Tuning a minibinder against a Dunaliella SMP-30-like protein

The target was an SMP-30/Gluconolactonase/LRE-like region domain-containing protein from the alga Dunaliella tertiolecta, possibly just one domain of the full protein. Its site consisted mostly of strands and adjoining loops, mixing hydrophobic side chains with exposed backbone.

Target sequence: MTIPQPGLWLVSLLVLATGANAQELAFPRVTTIFDGHSTDMWGLVYDPGKNVLFYSRTNSEDIREYNLASGAESLVTDGSALLGLLQGFDRPSFMASAGSGQNIIFSEFSKLRAISPSGSLESSSTFEGGANLPRAIVSLPDGSVYVADSGDDVIMKWQNGGWETFAGPLTLKPFSLAYNTNDGIIYFAV

Starting binder, 64 residues: MIEIAEYEYDGKTYKVARIQNDDEVKDAPLISPDDKPPIGIFFDGNDVVIIDTDGKVYRLKLKQ

In silico complex, binder last:
């Protein structure tokens, strides 16, 4: 049962998106702009204010940035100074941000973390509990975070310092999420 | 590798940044101007699934 909560125009019904209305379009180009880290890259977030792409490297265990104007590429953080370890994060993967200058939320093997766009670890970096094999993430400007919990086949929501089940159990395994600011609906794909 | 994929829909060009290193669904942010962009872009193999502001779902296929 997927019942929307009070305040529905901000948080709405789950909608299944499974290939309906497929259209084939003349589609000219894919251009490689950076080929520096082979198969280790995973998550990707655009920050239009900085004109950078943030990305995670799952096996190298860090978060990096690529400048779309200059082509420069550099480390944002590997977590070592913040975690007190010589190693980086634990398999950073999916990423999300609510917009330019907002925190970057990323999945690790068993949790989510937040960092600032400059790489500072935020107090909300410990989204402990609530997610089993987290995948796609949606971060909203009000500080709420939604995650596809592929281990339990649910969509989980973090708000006000806690996790709750937003939707599910689902009959299909959720992998991708998107939020429509116009209708307040989170869409998922399989 | 990081790629820019360009998609045309309804007379507008959308640019998506994507990481191409396997077949799993991944983050694929829109990097085009923000004048009412599609609300969701999902990567399904070589296809891109777009959800527009009306909640309609479109599948865009790479030209071979």
């Amino acid at each position: 049962m997927t019942i929307p909560q009070p305040g529905l125009w901000l948080v709405s019904l789950l909608v299944l998106a499974t290939g309906a209305n497929a259209q084939e379009l003349a589609f000219p180009r894919v251009t490689t702009i950076f080929d520096g880290h082979s198969t280790d890259m995973w998550g990707l977030v655009y920050d239009p204010g900085k004109n950078v792409l943030f990305y995670s490297r799952t096996n190298s265990e860090d978060i990096r940035e690529y400048n779309l104007a200059s082509g420069a590429e550099s480390l944002v953080t590997d977590g070592s100074a913040l975690l007190g370890l010589l190693q980086g994060f634990d398999r950073p993967s999916f990423m999300a941000s609510a917009g330019s200058g907002q925190n970057i939320i990323f999945s690790e093997f068993s949790k989510l973390r937040a960092i600032s766009p400059s790489g500072s670890l935020e107090s909300s970096s410990t989204f402990e509990g609530g997610a089993n094999l987290p995948r796609a993430i949606v971060s909203l400007p009000d500080g709420s975070v939604y995650v596809a919990d592929s281990g339990d086949d649910v969509i989980m929501k973090w708000q006000n310092g806690g996790w709750e089940t937003f939707a599910g159990p689902l009959t299909l395994k959720p992998f991708s999420l998107a939020y429509n600011t116009n209708d307040g609906i989170i869409y998922f794909a399989v | 590798m990081i790629e820019i994929a360009e998609y045309e829909y309804d007379g507008k060009t959308y640019k998506v940044a994507r990481i191409q290193n396997d077949d799993e669904v991944k983050d694929a942010p829109l990097i085009s101007p923000d004048d009412k962009p599609p609300i969701g872009i999902f990567f399904d193999g070589n296809d891109v699934v777009i959800i527009d502001t009306d909640g309609k779902v479109y599948r865009l296929k790479l030209k071979q």

All structures and binding effects described here were computed, and none was measured.

At the start, the binder's first strand paired with the target's R29–F34 stretch, its second and third strands covered the target's M41–Y46, and its fourth and fifth reached the region around the target's N180 and Y187. Each round mutated the incumbent, meaning the best design so far, and was compared with it.

1. E3→N and E6→K together were predicted to weaken binding drastically, and the starting design stayed. The binder's E3 had rested against target V30, while its E6 made both a backbone hydrogen bond and a salt bridge with target R29. The variant could not be placed reliably, so its contacts were unknown. A lysine facing an arginine was a plausible source of repulsion, but the two mutations were not separated.

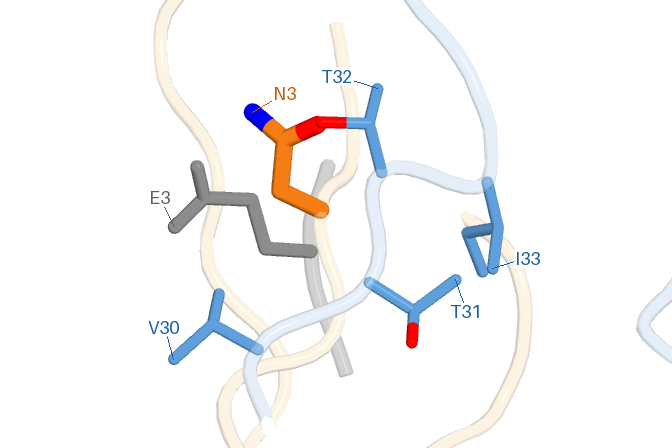
E3→N laid onto the earlier design's pose near target V30, T31, T32 and I33, with the old side chain gray, the new one orange and target residues blue. Throughout, dashed lines are the polar contacts of just the one model drawn; the text goes by what most predictions agree on, which may be fewer bonds.

2. With P29→A, predicted affinity increased, and the variant became the incumbent. In the third strand, proline had touched target L44, V45 and Y46. Alanine kept only L44, while binder I39 picked up target Y179. Fewer local contacts did not explain a gain. Possibly the strand settled better without proline, which restricts the backbone and lacks an amide hydrogen.

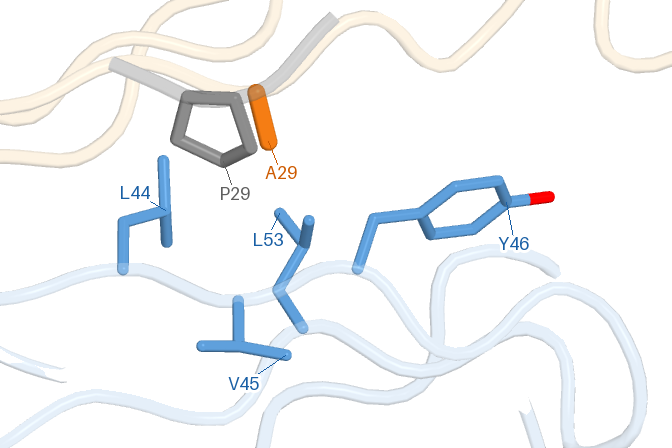
P29→A beside target L44, V45, Y46 and L53.

3. F42→S, in the fourth strand, was predicted to be harmless but no help, and was not kept. The incumbent's phenylalanine had leaned on target S176, which serine hardly reached. Losing a whole aromatic ring at no evident cost suggested that this contact contributed little.

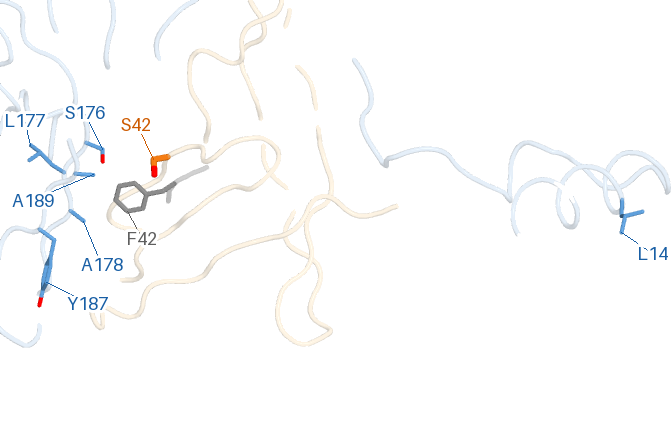
F42→S near target S176, L177, A178 and Y187.

4. I4→Q with I19→R gave a design far inferior by the score, and it was dropped. Glutamine preserved position 4's backbone bond to target T31 and its contact with I33. In the second strand, I19 had nestled against target M41 and L44; arginine left L44 and hydrogen-bonded to the backbone of M41 and W42. The pose shifted, and binder N21 lost its bond to target M41. The new polar bonds probably compensated poorly for hydrophobic packing, though either mutation could have done the damage.

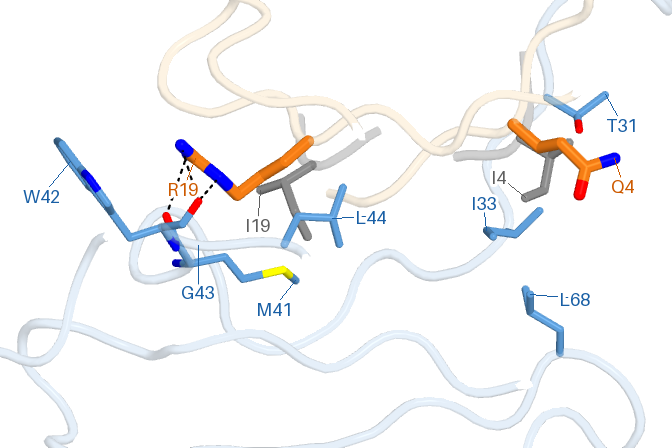
I4→Q and I19→R with target T31, I33, M41, W42 and L44.

5. Predicted affinity was essentially unchanged by I39→E, so the incumbent stood. This fourth-strand isoleucine had contacted target Y179, N180 and Y187. Glutamate kept the first two, gave up Y187 and hydrogen-bonded to T181. The position seemed exposed enough to accept a charge.

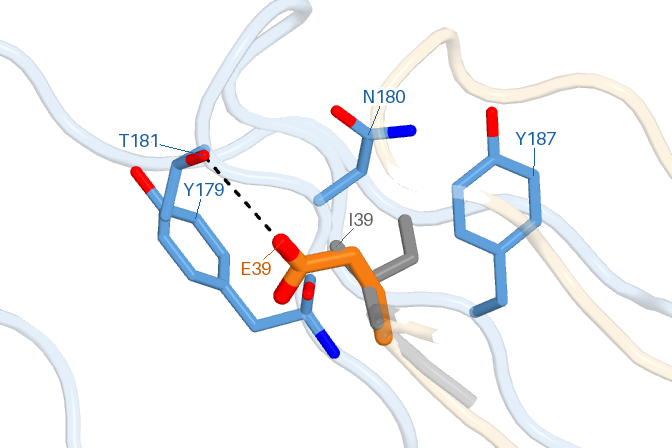
I39→E among target Y179, N180, T181 and Y187.

6. K15→L, Q20→R and D27→S were together predicted to strengthen binding, and all three were carried forward. Positions 15 and 20, in the second strand, had no persistent target contact before or after. D27 had lain against target G43 and L44 and bonded to the L44 backbone, whereas serine stayed on G43 and bonded to the W42 backbone. Elsewhere, binder A29 gained target V45, binder D34 gained target P48, and binder I39 exchanged target Y179 and N180 for L140. The benefit could not be assigned to one mutation.

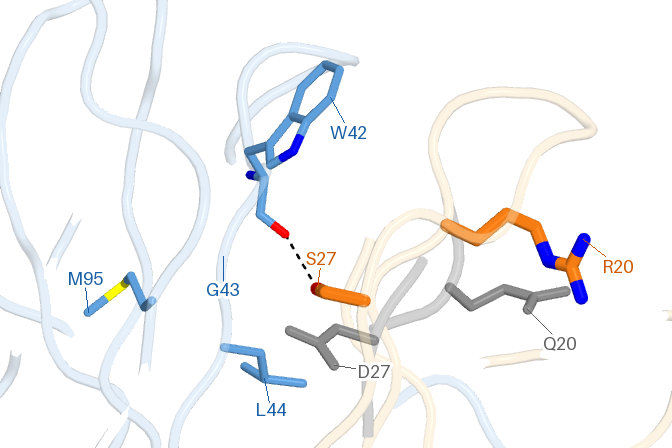
D27→S and Q20→R with target W42, G43, L44 and M95.

7. I2→F made the design less likely to bind, by the model, and was discarded. The first-strand isoleucine had sat among target I33, F34, M41 and Y55, with backbone bonds to I33 and F34. Phenylalanine retained all that and added L44, L53 and Y66. However, binder N21 lost its contact with target T39 and its bond to the M41 backbone. The larger ring may have pushed the neighboring strand away, so touching more residues need not mean fitting better.

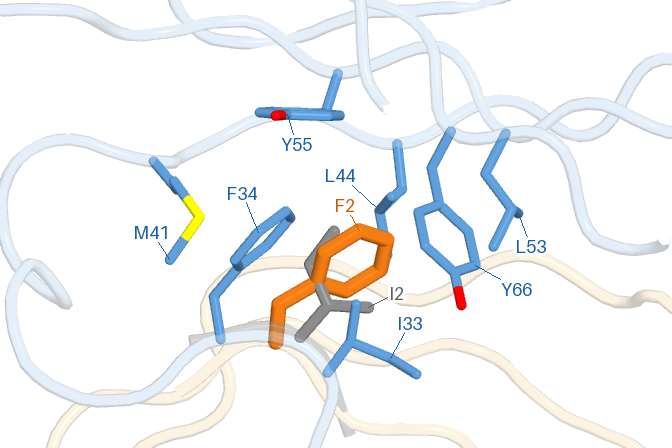
I2→F amid target I33, F34, M41, L44, L53, Y55 and Y66.

8. S27→D plus G55→N came out about level by the score, and neither was retained. Aspartate moved position 27's hydrogen bond from the backbone of target W42 back to that of L44. In the sixth strand, G55 had bonded to target N180 through its own backbone, while asparagine bonded to N180, D183 and Y187. The V45, P48 and L140 contacts from round 6 disappeared. Either the mutations offset each other or neither mattered much, which left the value of serine 27 uncertain.

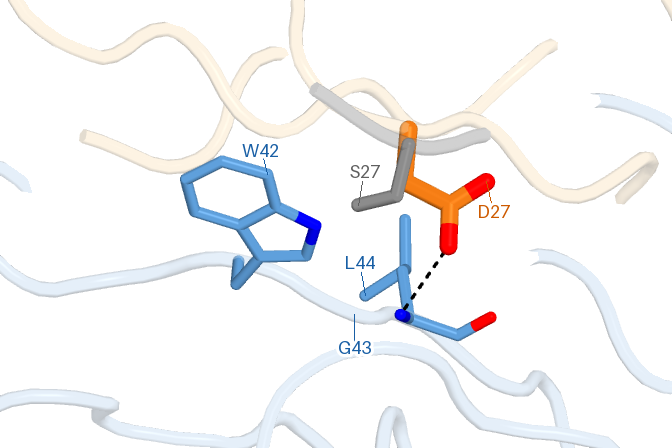
S27→D next to target W42, G43 and L44.

9. A28→L was predicted to be neutral and was set aside. In this third-strand position, alanine and leucine alike only grazed target L44. The added hydrophobic bulk apparently found nothing to fill.

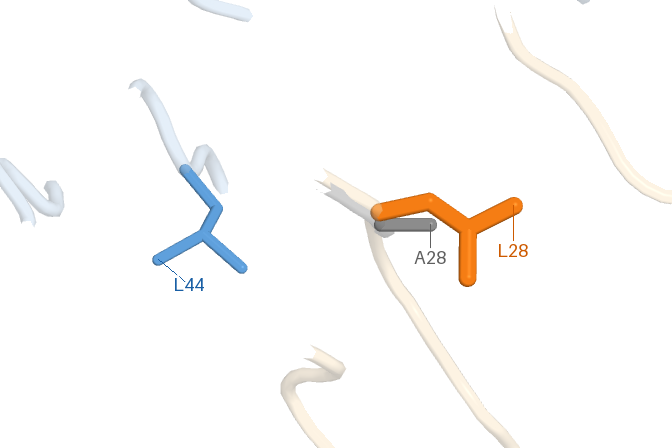
A28→L near target L44.

10. Predicted affinity decreased with I4→L, E6→S and R18→E, leaving the incumbent in place. Leucine held the same backbone bond to target T31 and the same contact with I33. Serine lost position 6's backbone bond to target R29 and scarcely met that residue. The second-strand R18 had lain against target V30, which glutamate only brushed. Loosening at the R29–V30 end of the paired strand was a reasonable explanation, although no mutation was tested alone.

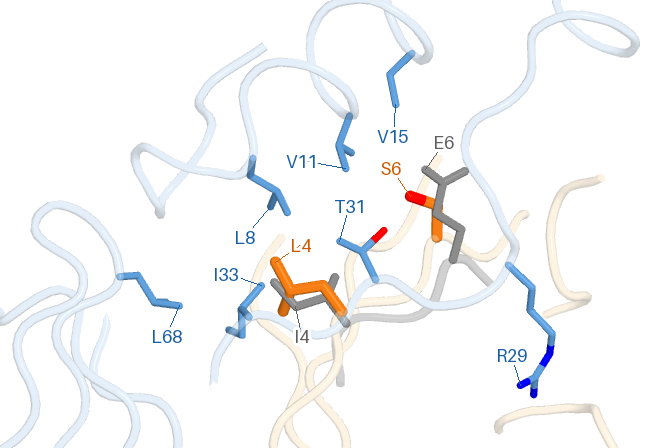
I4→L and E6→S with target R29, T31 and I33.

11. The combination of R18→K, I39→T and T53→S left the design about as likely to bind, by the model, and was not adopted. Lysine traded the target V30 contact for a salt bridge with the target's E24. Position 39 left target L140 for Y179, bonding to its backbone. In the loop, T53 had been only marginally near target T181, and serine reached it with a backbone hydrogen bond. These added polar contacts brought no net benefit, perhaps because water could satisfy the same groups.

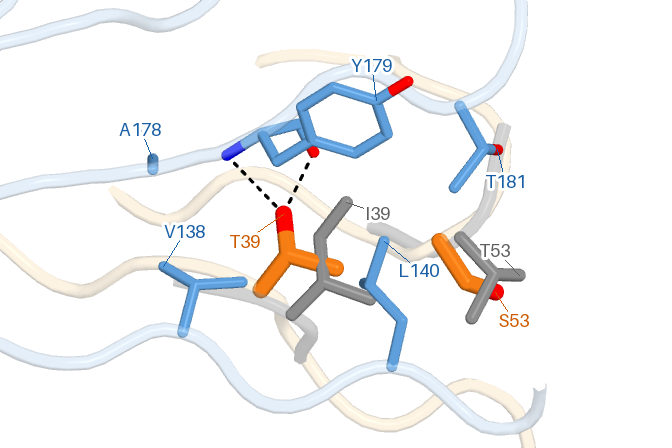
I39→T and T53→S near target L140, A178, Y179 and T181.

12. E3→Q, R18→T and I39→Q had no appreciable effect on predicted affinity, so the incumbent remained. Glutamine 3 kept target V30 and added a hydrogen bond to T32. Threonine 18 let go of target V30, and glutamine 39 merely skimmed target L140 and its surroundings. Binder E6 and N21 also lost their bonds to the backbone of target R29 and M41. That cautioned against blaming rounds 7 and 10 entirely on those same bonds.

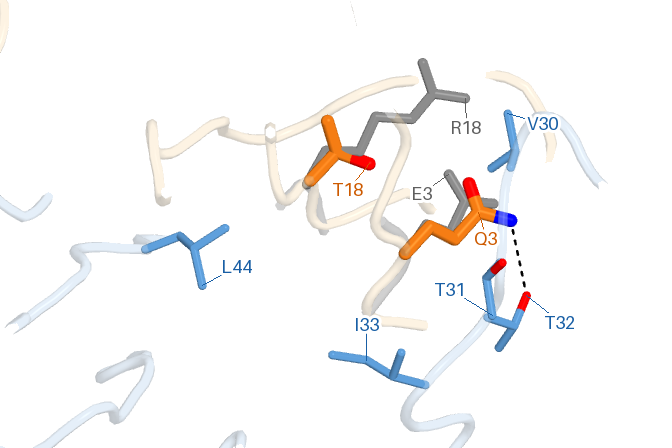
E3→Q and R18→T with target V30, T31, T32, I33 and L44.

13. K63→A was predicted neither to strengthen nor to weaken binding, and lysine stayed. Both side chains in this C-terminal loop position made only glancing contact with target R29. Removing a positive charge near an arginine might have been expected to help, but the pair was probably too loosely associated to matter.

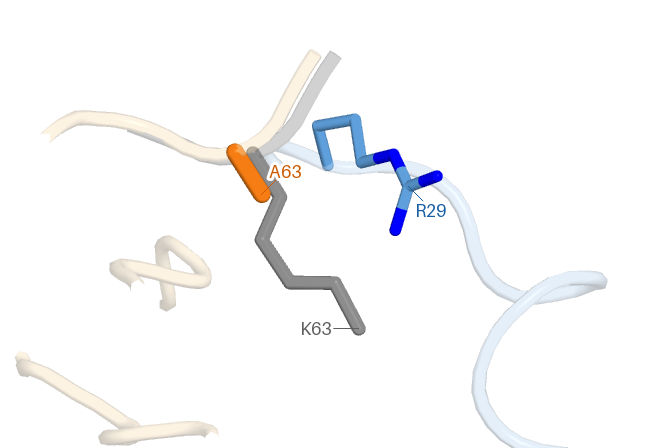
K63→A near target R29.

14. N21→S with V57→E proved superior by the score and became the incumbent. At the end of the second strand, asparagine had touched target T39 and bonded to the M41 backbone. Serine lay against both and bonded to the backbone of D40 as well as M41. In the sixth strand, glutamate largely gave up valine's contact with target Y187. Binder M1 also gained a backbone bond with target H37, and binder I19 reached target Y55. The shorter serine may have let the target loop sit closer, but the credit belonged to the pair.

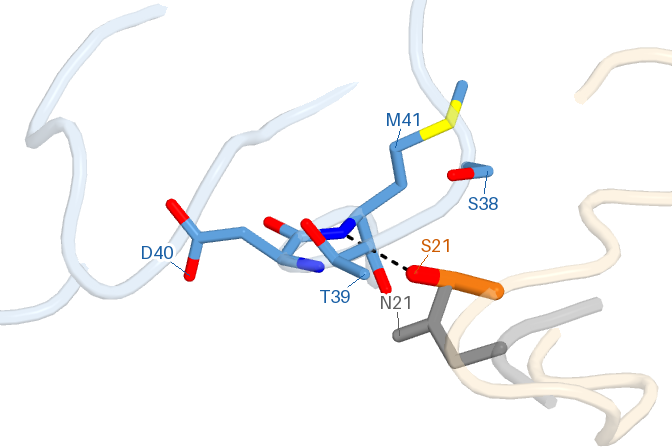
N21→S against target S38, T39, D40 and M41.

15. Together, S27→T and D54→K were predicted to be harmless, with no gain, and were not carried forward. Threonine kept the bond to the target's W42 backbone while shifting its packing from G43 to W42. In the loop, lysine lost the backbone hydrogen bond that D54 had made with target N182. That bond seemed dispensable, at least in this combination.

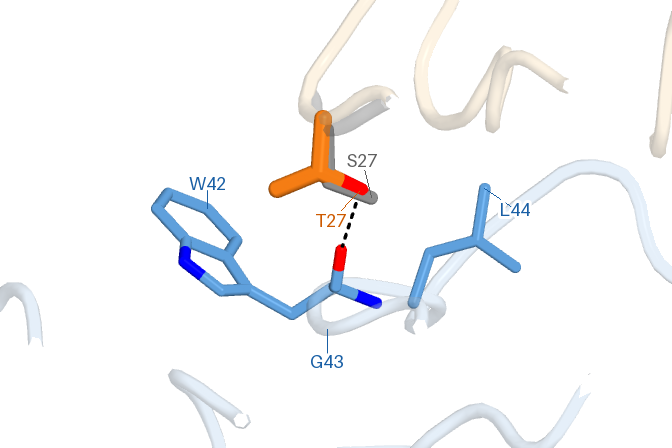
S27→T beside target W42, G43 and L44.

16. E6→D, A29→Y and G40→M were predicted to be very harmful as a set, and the incumbent held. Aspartate preserved the backbone bond and salt bridge with target R29. Tyrosine added target Y46 to alanine's L44 and V45. In the fourth strand, glycine had hardly met target A178, while methionine pressed against S176, L177 and A178, and binder I39 lost target L140. The contacts did not explain so large a drop, though crowding or strain from the two bulky residues was possible.

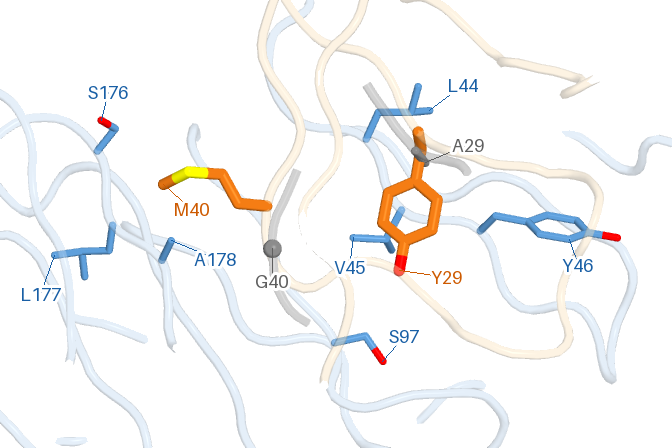
A29→Y and G40→M with target L44, V45, Y46, S176, L177 and A178.

The overall best was the round 14 design, carrying K15→L, Q20→R, N21→S, D27→S, P29→A and V57→E. It was far superior to the start by the score, and its interface was modelled with confidence.

Final binder: MIEIAEYEYDGKTYLVARIRSDDEVKSAALISPDDKPPIGIFFDGNDVVIIDTDGKEYRLKLKQ

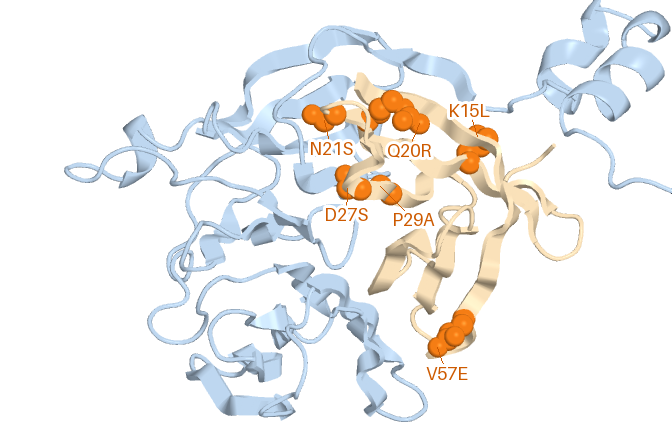
The final complex, with the target pale blue, the binder pale orange and side chains that differ from the start as orange spheres.

For this target, the predictions favored a first strand paired through binder positions 1, 2, 4 and 6 with the target's R29–H37 stretch. Isoleucine suited position 2 better than phenylalanine. The best design also kept I4 against target I33, an acid at 6 facing target R29, and hydrophobic I19 against target M41, L44 and Y55, although those positions were only varied in combinations.

Along the target's T39–V45, the predictions leaned toward small side chains: alanine at binder 29, the one gain isolated by a single mutation, serine at 21 to bond with the target backbone, and a small polar residue at 27. Binder positions 18, 28, 39, 42 and 63 appeared tolerant. The changes to avoid were an aromatic ring at 2, proline at 29 and, less certainly, a positive charge at 6 or 19 or added bulk at 29 and 40.